User: The target is a bacterial BrnT family toxin: MPGQPECSNILLVKCEWDEHKSAANKAKHGFSFEDAERFDWDTAITDPDVRKDYGEDREIAIGCLDRSICVLVYTKRGGIVRIISLRKANKRERKHYEEAA

The starting binder is a nanobody, numbered sequentially along its chain: QVQLVESGGGLVQPGGSLRLSCAASGFNFNNFAMNWVRQPPGKGLEWVSGISARRGTPTYADSVEGRFTIIRDNDKKMVYLQMTSLKTEDTAVYYCAKDHLLFSAKENPERLLGSEGQGTQVTVSS

Structure prediction before any mutation:
Amino acid sequence: MPGQPECSNILLVKCEWDEHKSAANKAKHGFSFEDAERFDWDTAITDPDVRKDYGEDREIAIGCLDRSICVLVYTKRGGIVRIISLRKANKRERKHYEEAA
Amino acid sequence: QVQLVESGGGLVQPGGSLRLSCAASGFNFNNFAMNWVRQPPGKGLEWVSGISARRGTPTYADSVEGRFTIIRDNDKKMVYLQMTSLKTEDTAVYYCAKDHLLFSAKENPERLLGSEGQGTQVTVSS
């Protein structure tokens, strides 16, 4: 949850994830999927994930999470964001975000 | 969905000039670097030129620097490639391509699926 009670602030983005995958992501990248609650969607830049045919519509967001630029891979269905991976942006990705902003 | 429509190709003699155009829609054009990529007959894709999103900074492959000029118009969501001093080795299908957040057309021209147009044929011959 993005740090706000659901009813007192209209939160248009609900997140879900697999806890086993969240733990694996933390072991691999240093982020649990709970950390995505602090991801700044307002300034993020998004693009479809075209690296593979995943059998679903995956999207990628680059944006701020605390003092880092991060890459969040997710799907959307019915207003729910399902988190797939979360990591720091590499140098090229960070430059892309900073130059686009 | 991303749509890129190239035009302006044709048949020219060596030393001639052409101006290619690319109309973009379906994405926030101002947030992405744009590129021209070409495929010569019987060869793989080759990056030709790119132009950054924010500053509009152009870059060029060595083979075209000094002869080609890339321009973007963010208000009209257009990219252009002004080609001069054309050579027979410039013969190719030219594609307009949007950079992806995770990879660039310069580094990975083969991964343009979903971000490339249909292409426009440029033929330079006597």
């Amino acid at each position: 949850m993005p740090g706000q009670p659901e009813c007192s602030n209209i939160l248009l983005v609900k997140c879900e994830w697999d806890e086993h995958k969240s733990a694996a992501n933390k072991a691999k990248h240093g982020f649990s999927f709970e950390d995505a609650e602090r991801f700044d969607w307002d300034t993020a830049i998004t693009d479809p994930d075209v690296r593979k045919d995943y059998g679903e519509d995956r999207e990628i967001a680059i944006g701020c999470l605390d003092r880092s630029i991060c890459v969040l891979v997710y799907t959307k269905r019915g207003g729910i964001v399902r988190i797939i991976s979360l990591r720091k942006a590499n140098k090229r990705e960070r430059k892309h975000y900073e130059e686009a902003a | 969905q991303v749509q890129l429509v190239e035009s302006g190709g044709g048949l020219v003699q060596p030393g001639g000039s052409l101006r290619l155009s690319c109309a973009a829609s379906g994405f926030n054009f101002n947030n992405f670097a744009m590129n021209w990529v070409r495929q010569p007959p019987g060869k793989g894709l080759e990056w030709v030129s790119g132009i950054s999103a924010r500053r509009g900074t152009p870059t060029y492959a060595d083979s075209v620097e000094g002869r080609f000029t890339i321009i973007r118009d963010n208000d009209k969501k257009m990219v252009y490639l002004q080609m001069t001093s054309l050579k027979t080795e410039d013969t190719a299908v030219y594609y307009c391509a949007k950079d992806h957040l995770l990879f660039s057309a310069k580094e990975n021209p083969e991964r343009l699926l979903g971000s490339e147009g249909q292409g426009t044929q440029v033929t330079v011959s006597s």

Expert: All structures and binding effects discussed here are computed predictions, not measurements.

User: For the first step, identify the impact on binding of valine in place of the binder's His100 and tyrosine in place of its Leu113.

Expert: Predicted binding strength falls sharply. His100 rests against the target's Asp47 and Val50 and hydrogen bonds to the backbone of its Pro48, while the binder's Leu113 has no steady contact. Valine's side chain cannot make that bond, a plausible cause, but the variant has no reliable pose and the changes are not separated. The starting design remains the template, the best design so far, on which each step builds.

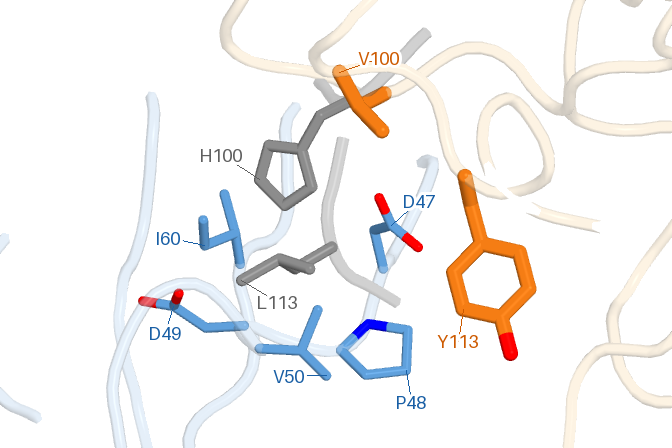
Valine in place of His100 and tyrosine in place of Leu113, with old side chains gray, new ones orange, and target residues including Asp47, Pro48 and Val50 blue. These views use one predicted model apiece and draw its polar contacts as dashes; the text goes by what most predictions agree on, which may be fewer bonds.

User: Is proline in place of Leu101, with aspartate in place of Ser104, a downgrade from the template?

Expert: Yes, a large predicted downgrade. Leu101 nestles among the target's Ile45, Thr46, Asp47, Ile60, Ile62 and His96, with backbone hydrogen bonds to Asp47 and Arg92. Ser104 only grazes that arginine. Proline lacks a backbone amide hydrogen and could distort the binder's loop, though there is no dependable pose, and aspartate may share the blame.

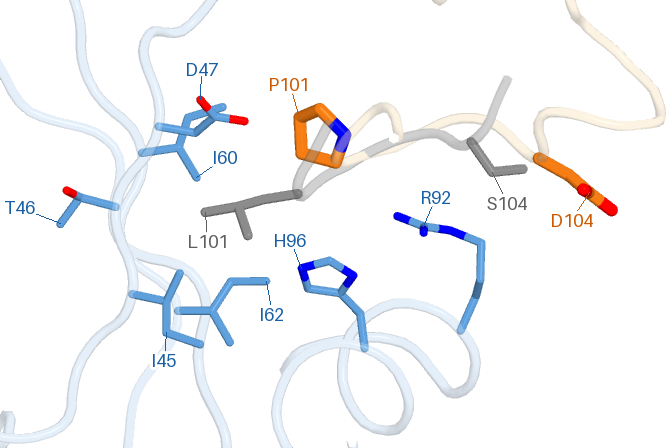
Proline in place of Leu101 and aspartate in place of Ser104, overlaid on the template's pose with target Asp47 and Arg92.

User: If we introduce just lysine in place of Leu101, should the binder improve?

Expert: No, expect a steep decline. Lysine's contacts cannot be assigned, but it would bring a charge among the target's isoleucines, probably giving up water without adequate compensation.

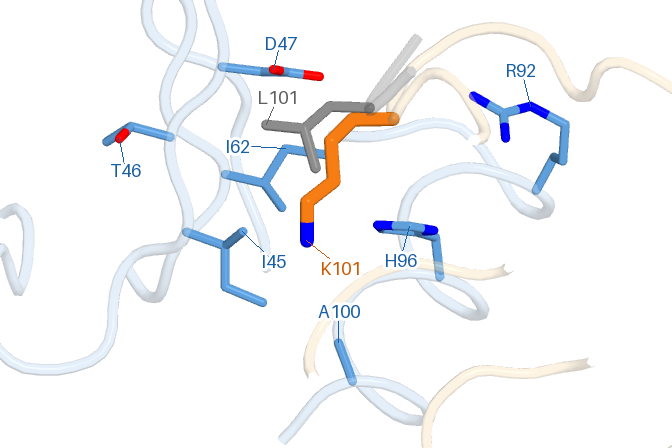
Lysine in place of Leu101, overlaid on the template's pose with target Ile45, Asp47 and Ile62.

User: True or false: aspartate in place of Leu101 weakens binding.

Expert: True, predicted binding becomes much weaker, and no clear pose emerges. Aspartate is smaller than leucine and negatively charged, so it may both lose the nonpolar packing and repel the target's Asp47.

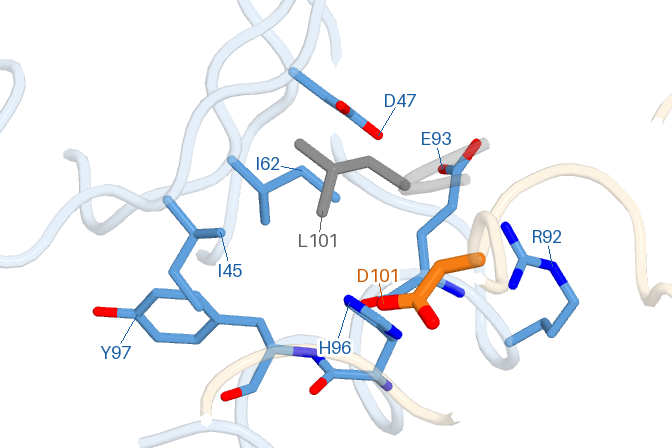
Aspartate in place of Leu101, overlaid on the template's pose with target Ile45, Asp47 and His96.

User: How does tryptophan in place of Leu101 rank against the template?

Expert: Far below it in predicted binding, with no trustworthy placement. Tryptophan is hydrophobic too, but its broad rings may not fit where leucine meets the target's isoleucines. Shape appears to matter as well as polarity.

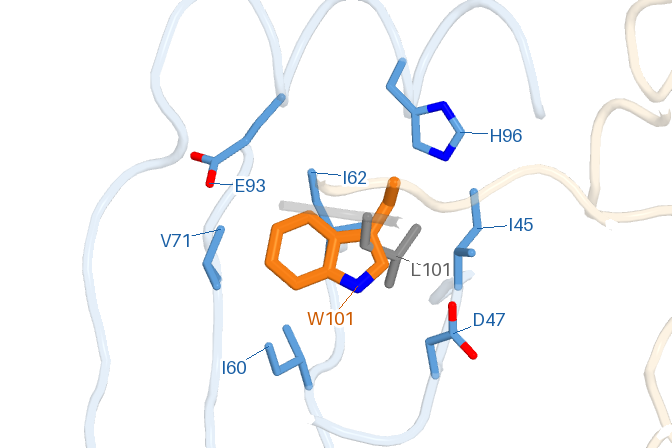
Tryptophan in place of Leu101, with target Ile45, Ile60 and Ile62.

User: Does glutamate in place of Leu101 make this a weaker binder?

Expert: Yes, it is predicted to be far weaker, and its contacts are unresolved. Glutamate reaches farther than aspartate, but presumably still puts a carboxylate where leucine supplies nonpolar packing.

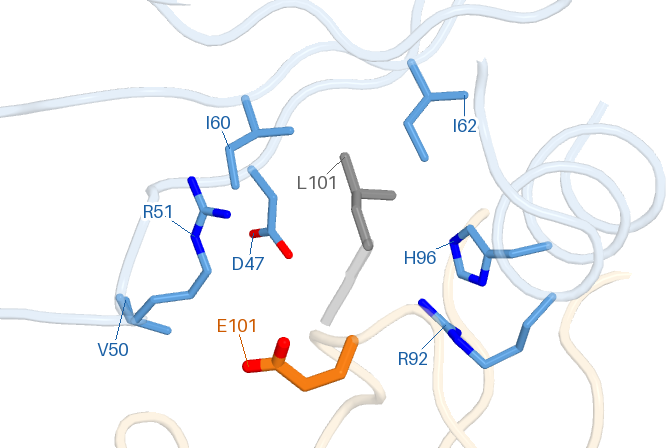
Glutamate in place of Leu101, overlaid on the template's pose with target Asp47, Ile60 and Ile62.

User: Identify the impact of lysine in place of Phe32.

Expert: Computed binding strength drops greatly. Phe32 lies against the target's Asp47, so a positive charge might seem attractive, yet the variant finds no convincing pose. The flat ring may provide support that a flexible lysine cannot.

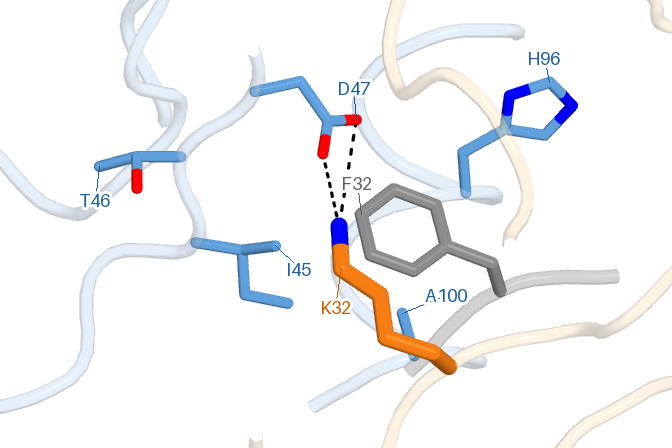
Lysine in place of Phe32, with target Ile45, Asp47 and His96.

User: Should histidine in place of Leu101, with isoleucine in place of Leu102, count as a downgrade?

Expert: Yes, a severe one in the predictions. In the template, Leu102 touches the target's Arg51, Ile60, Val71 and Glu93; the variant's contacts are uncertain. Isoleucine preserves the nonpolar character, making the polar ring at 101 the likelier culprit, though this step cannot establish that.

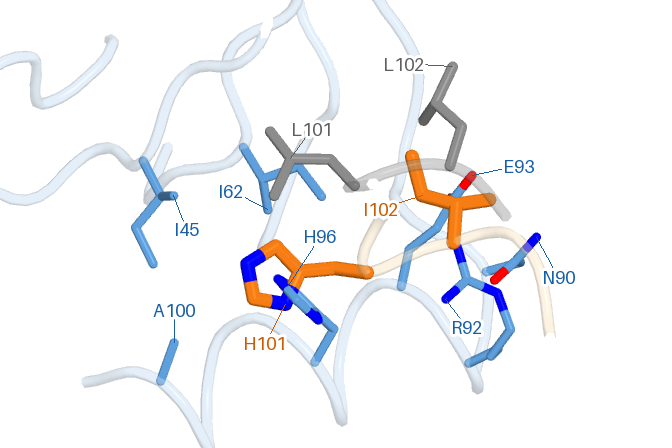
Histidine in place of Leu101 and isoleucine in place of Leu102, overlaid on the template's pose with target Ile62 and Glu93.

User: With glutamate in place of Asn31, should we expect improvement?

Expert: Yes, a large improvement is expected. Glu31 keeps asparagine's contact with the target's Ile45 and adds a hydrogen bond from its own backbone to target His96. The binder's Phe32 now also reaches that histidine, and its Ala53 meets target Ala100. No new salt bridge appears, so the gain may come from better seating against the target's helix. This variant becomes the template.

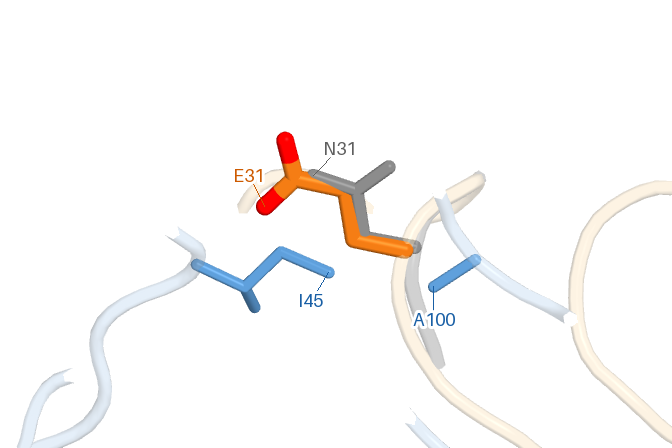
Glutamate in place of Asn31, with target Ile45 and Ala100.

User: True or false: asparagine in place of Leu101 weakens this new template.

Expert: True, modelled binding is much weaker, with no settled pose. Asparagine is close to leucine in size and uncharged, which suggests that even a neutral polar group suits the target's Ile45, Ile60 and Ile62 poorly.

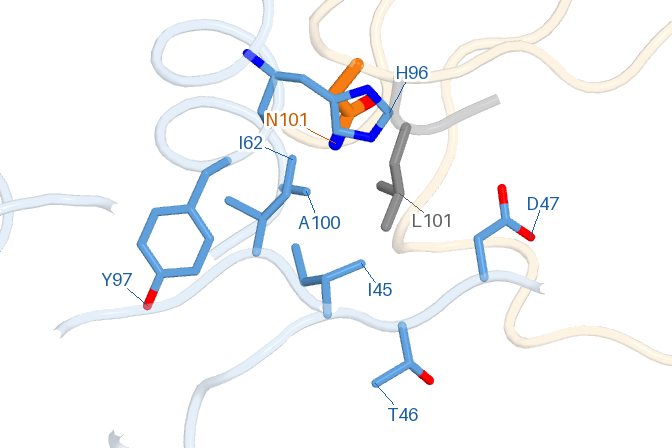
Asparagine in place of Leu101, overlaid on the template's pose with target Ile45 and Ile62.

User: Where does threonine in place of Phe32, with tyrosine in place of Ala53, rank?

Expert: Far below the template in computed binding. Phe32 now spans the target's Ile45, Asp47 and His96, and Ala53 sits against target Ala100. Threonine could leave a gap and tyrosine could crowd the helix, but there is no reliable structure to confirm either.

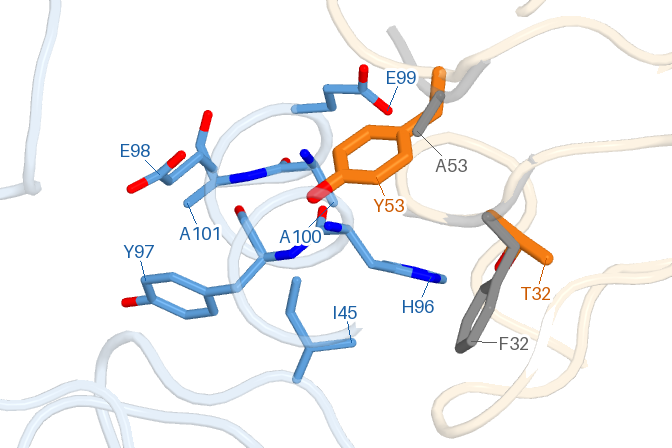
Threonine in place of Phe32 and tyrosine in place of Ala53, overlaid on the template's pose with target His96 and Ala100.

User: Can you tell me whether histidine in place of Ala53 makes a weaker binder?

Expert: Yes, a far weaker one is predicted, and its placement is uncertain. Alanine's methyl group may be about all that fits against the target's Ala100, leaving no room for a ring.

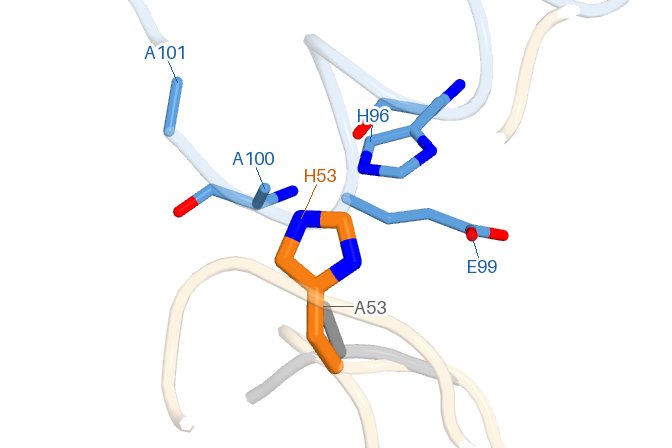
Histidine in place of Ala53, overlaid on the template's pose with target Glu99 and Ala100.

User: What is the impact of histidine in place of Leu101 on its own?

Expert: Predicted binding strength decreases greatly, with no firm pose. A flat, polar ring is probably a poor substitute for leucine's branched hydrocarbon among the target's isoleucines. This supports the suspicion that histidine was enough to spoil the earlier pairing with isoleucine at binder position 102.

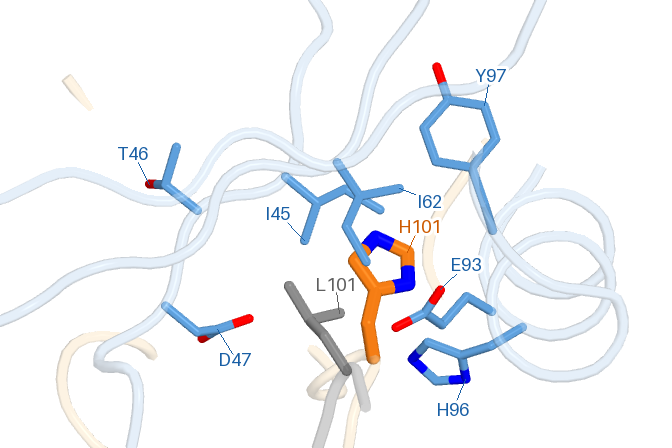
Histidine in place of Leu101, with target Ile45, Asp47, Ile62 and His96.

User: Is histidine in place of Phe32, with lysine in place of Arg54, a downgrade?

Expert: Yes, a major predicted downgrade, leaving no dependable contacts. In the template, Arg54 leans on the target's Ala100. Lysine keeps arginine's charge but lacks its flat guanidinium group, while histidine offers target Ile45 a smaller, more polar ring than phenylalanine. Either difference could matter.

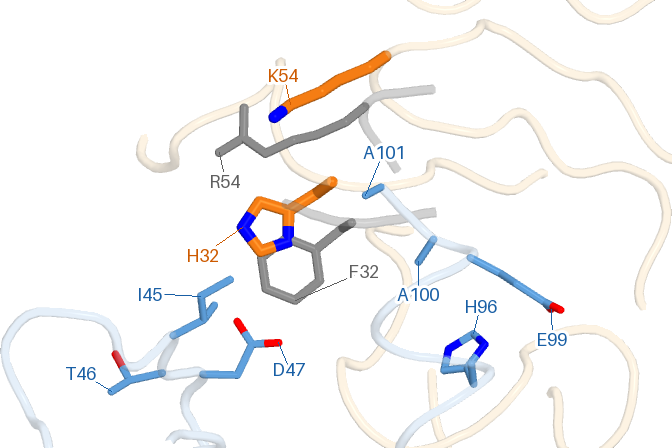
Histidine in place of Phe32 and lysine in place of Arg54, with target Ile45, His96, Glu99 and Ala100.

User: If we introduce isoleucine in place of Leu102 and lysine in place of Arg111, should the binder improve?

Expert: No, expect no meaningful difference. Ile102 still lies against the target's Arg51 and Ile60, giving up the contact with Glu93 but gaining a backbone hydrogen bond to Arg92. The binder's Arg111 only brushes target Arg51, and lysine there makes no lasting contact, so little seems to be at stake. Position 102 appears to accept another branched nonpolar side chain. With no gain, neither change is carried forward.

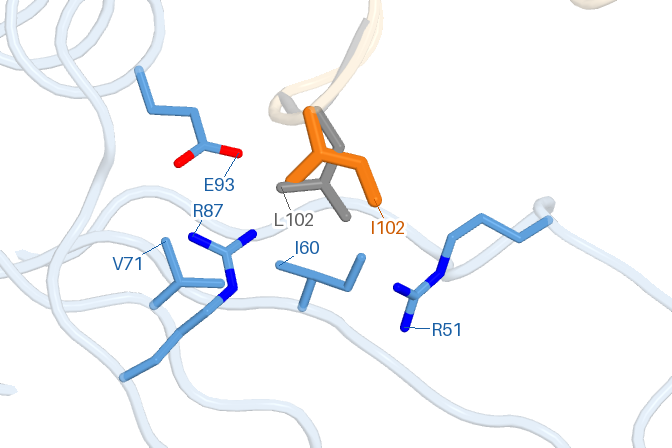
Isoleucine in place of Leu102, with target Arg51, Ile60, Val71 and Glu93.

User: True or false: isoleucine in place of Arg54, with serine in place of Leu101, weakens binding.

Expert: True, it becomes far weaker in the predictions, and the binder cannot be placed with confidence. Small, polar serine would probably leave the space among the target's isoleucines unfilled, in keeping with the other replacements of Leu101. Losing the arginine beside target Ala100 may also contribute; this step does not separate the two.

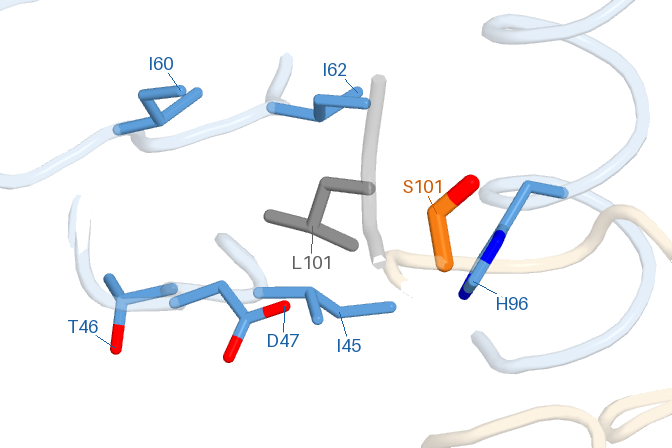
Serine in place of Leu101, overlaid on the template's pose with target Ile45, Ile60 and Ile62.

User: How should asparagine in place of Leu102, with tyrosine in place of Arg111, be ranked?

Expert: Below the template in predicted binding, a plain loss rather than a drastic one. Asn102 keeps leucine's contact with the target's Arg51 but loses those with Ile60 and Glu93, and the binder's Tyr111 finds no steady partner. The binder's His100 also loses its packing against target Asp47 and its hydrogen bond to the Pro48 backbone. A polar amide at 102 may give up the nonpolar hold on Ile60 and loosen the neighboring stretch of loop, although tyrosine could play a part.

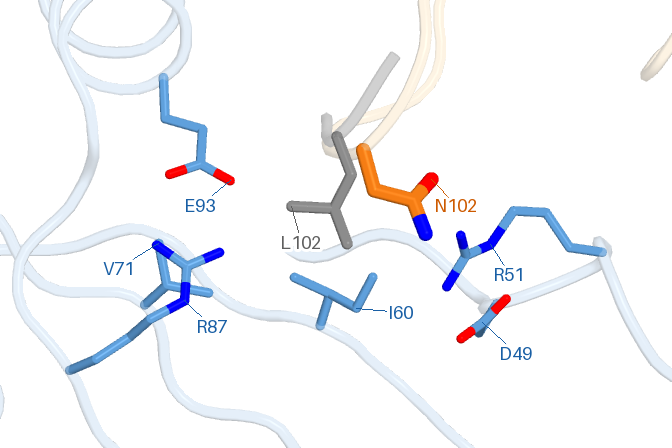
Asparagine in place of Leu102, with target Arg51, Ile60, Val71 and Glu93.

User: I wonder whether leucine in place of Phe32, with threonine in place of Arg54, makes a weaker binder.

Expert: Yes, the modelled binder is much weaker, with no credible pose. Leucine is nonpolar, but may not cover the target's Ile45, Asp47 and His96 as the phenyl ring does, and threonine may be too short to replace arginine against target Ala100. The loss cannot be pinned on either change alone.

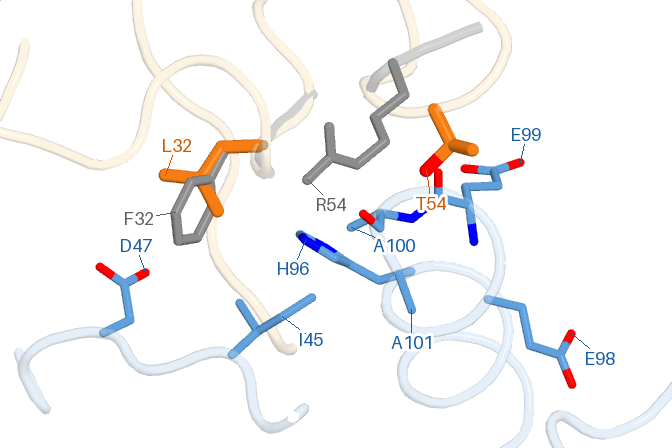
Leucine in place of Phe32 and threonine in place of Arg54, overlaid on the template's pose with target Ile45, His96 and Ala100.

User: Identify the impact of proline in place of Ala33 and arginine in place of Thr57.

Expert: Predicted binding strength increases greatly. Neither old residue touches the target steadily, whereas Pro33 rests against the target's His96 and Arg57 forms a salt bridge with target Glu99. There are apparent costs: Arg57 comes close to the like charge of target Lys95, the binder's Leu101 loses contact with target His96, and its Leu102 no longer meets target Glu93. The added hold on the helix seems to outweigh these, and proline may also stiffen its loop, but neither change can be credited separately. Both are carried into the template.

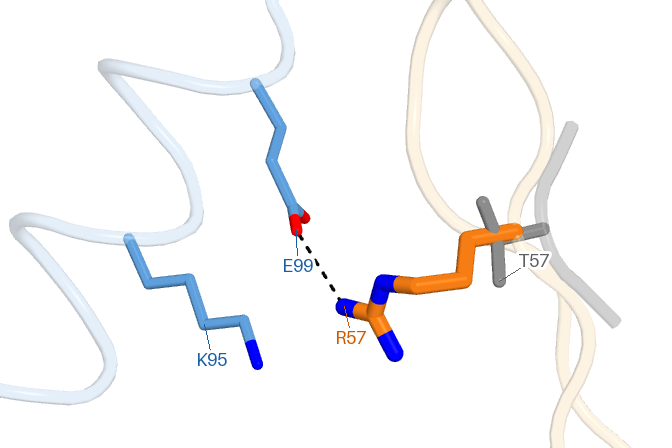
Arginine in place of Thr57, with target Lys95 and Glu99.

User: Which design is the best overall?

Expert: It is the one with glutamate in place of Asn31, proline in place of Ala33 and arginine in place of Thr57. It is predicted to bind far better than the starting design, and its interface is modelled with confidence. Its sequence is: QVQLVESGGGLVQPGGSLRLSCAASGFNFNEFPMNWVRQPPGKGLEWVSGISARRGRPTYADSVEGRFTIIRDNDKKMVYLQMTSLKTEDTAVYYCAKDHLLFSAKENPERLLGSEGQGTQVTVSS

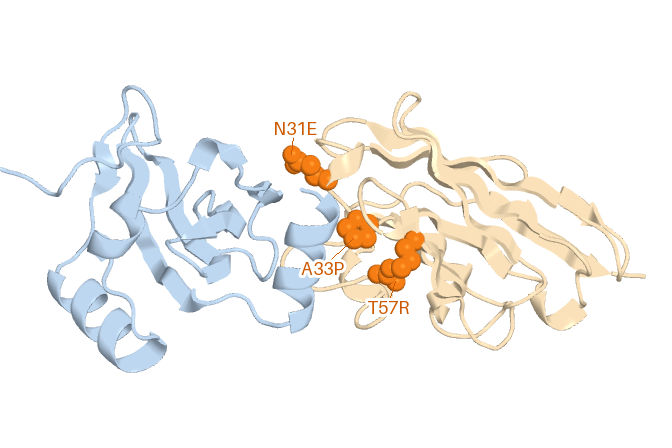
The whole final complex, with the target pale blue, the binder pale orange, and the changed side chains Glu31, Pro33 and Arg57 as orange spheres.

User: What does this target want from a binder?

Expert: The predictions favor a nonpolar anchor set against the target's strands. The binder's Leu101 supplies it, fitting among target Ile45, Ile60 and Ile62 while its backbone hydrogen bonds to Asp47 and Arg92. Beside it, binder position 102 appears to need a branched nonpolar side chain, leucine or isoleucine, against target Arg51 and Ile60. The binder's His100 bonds to the backbone of target Pro48 and looks worth keeping. Its Lys98 forms a salt bridge with target Asp47 and its Phe103 covers target Val50, though no step tests those two.

The predicted gains come with added contact along the target's helix. They favor glutamate at binder position 31, with Phe32 kept to span target Ile45, Asp47 and His96, and the pairing of Pro33 against target His96 with Arg57 reaching target Glu99. Next to target Ala100, the best design keeps a small Ala53, along with Arg54, which hydrogen bonds to the target's backbone there.

The predictions argue against charged, polar or bulky replacements for the binder's Leu101, against giving up the phenyl ring at 32, and against rings at 53. Proline at 101, a polar residue at 102 and replacements for His100 or Arg54 also look unfavorable, though that evidence comes only from paired changes.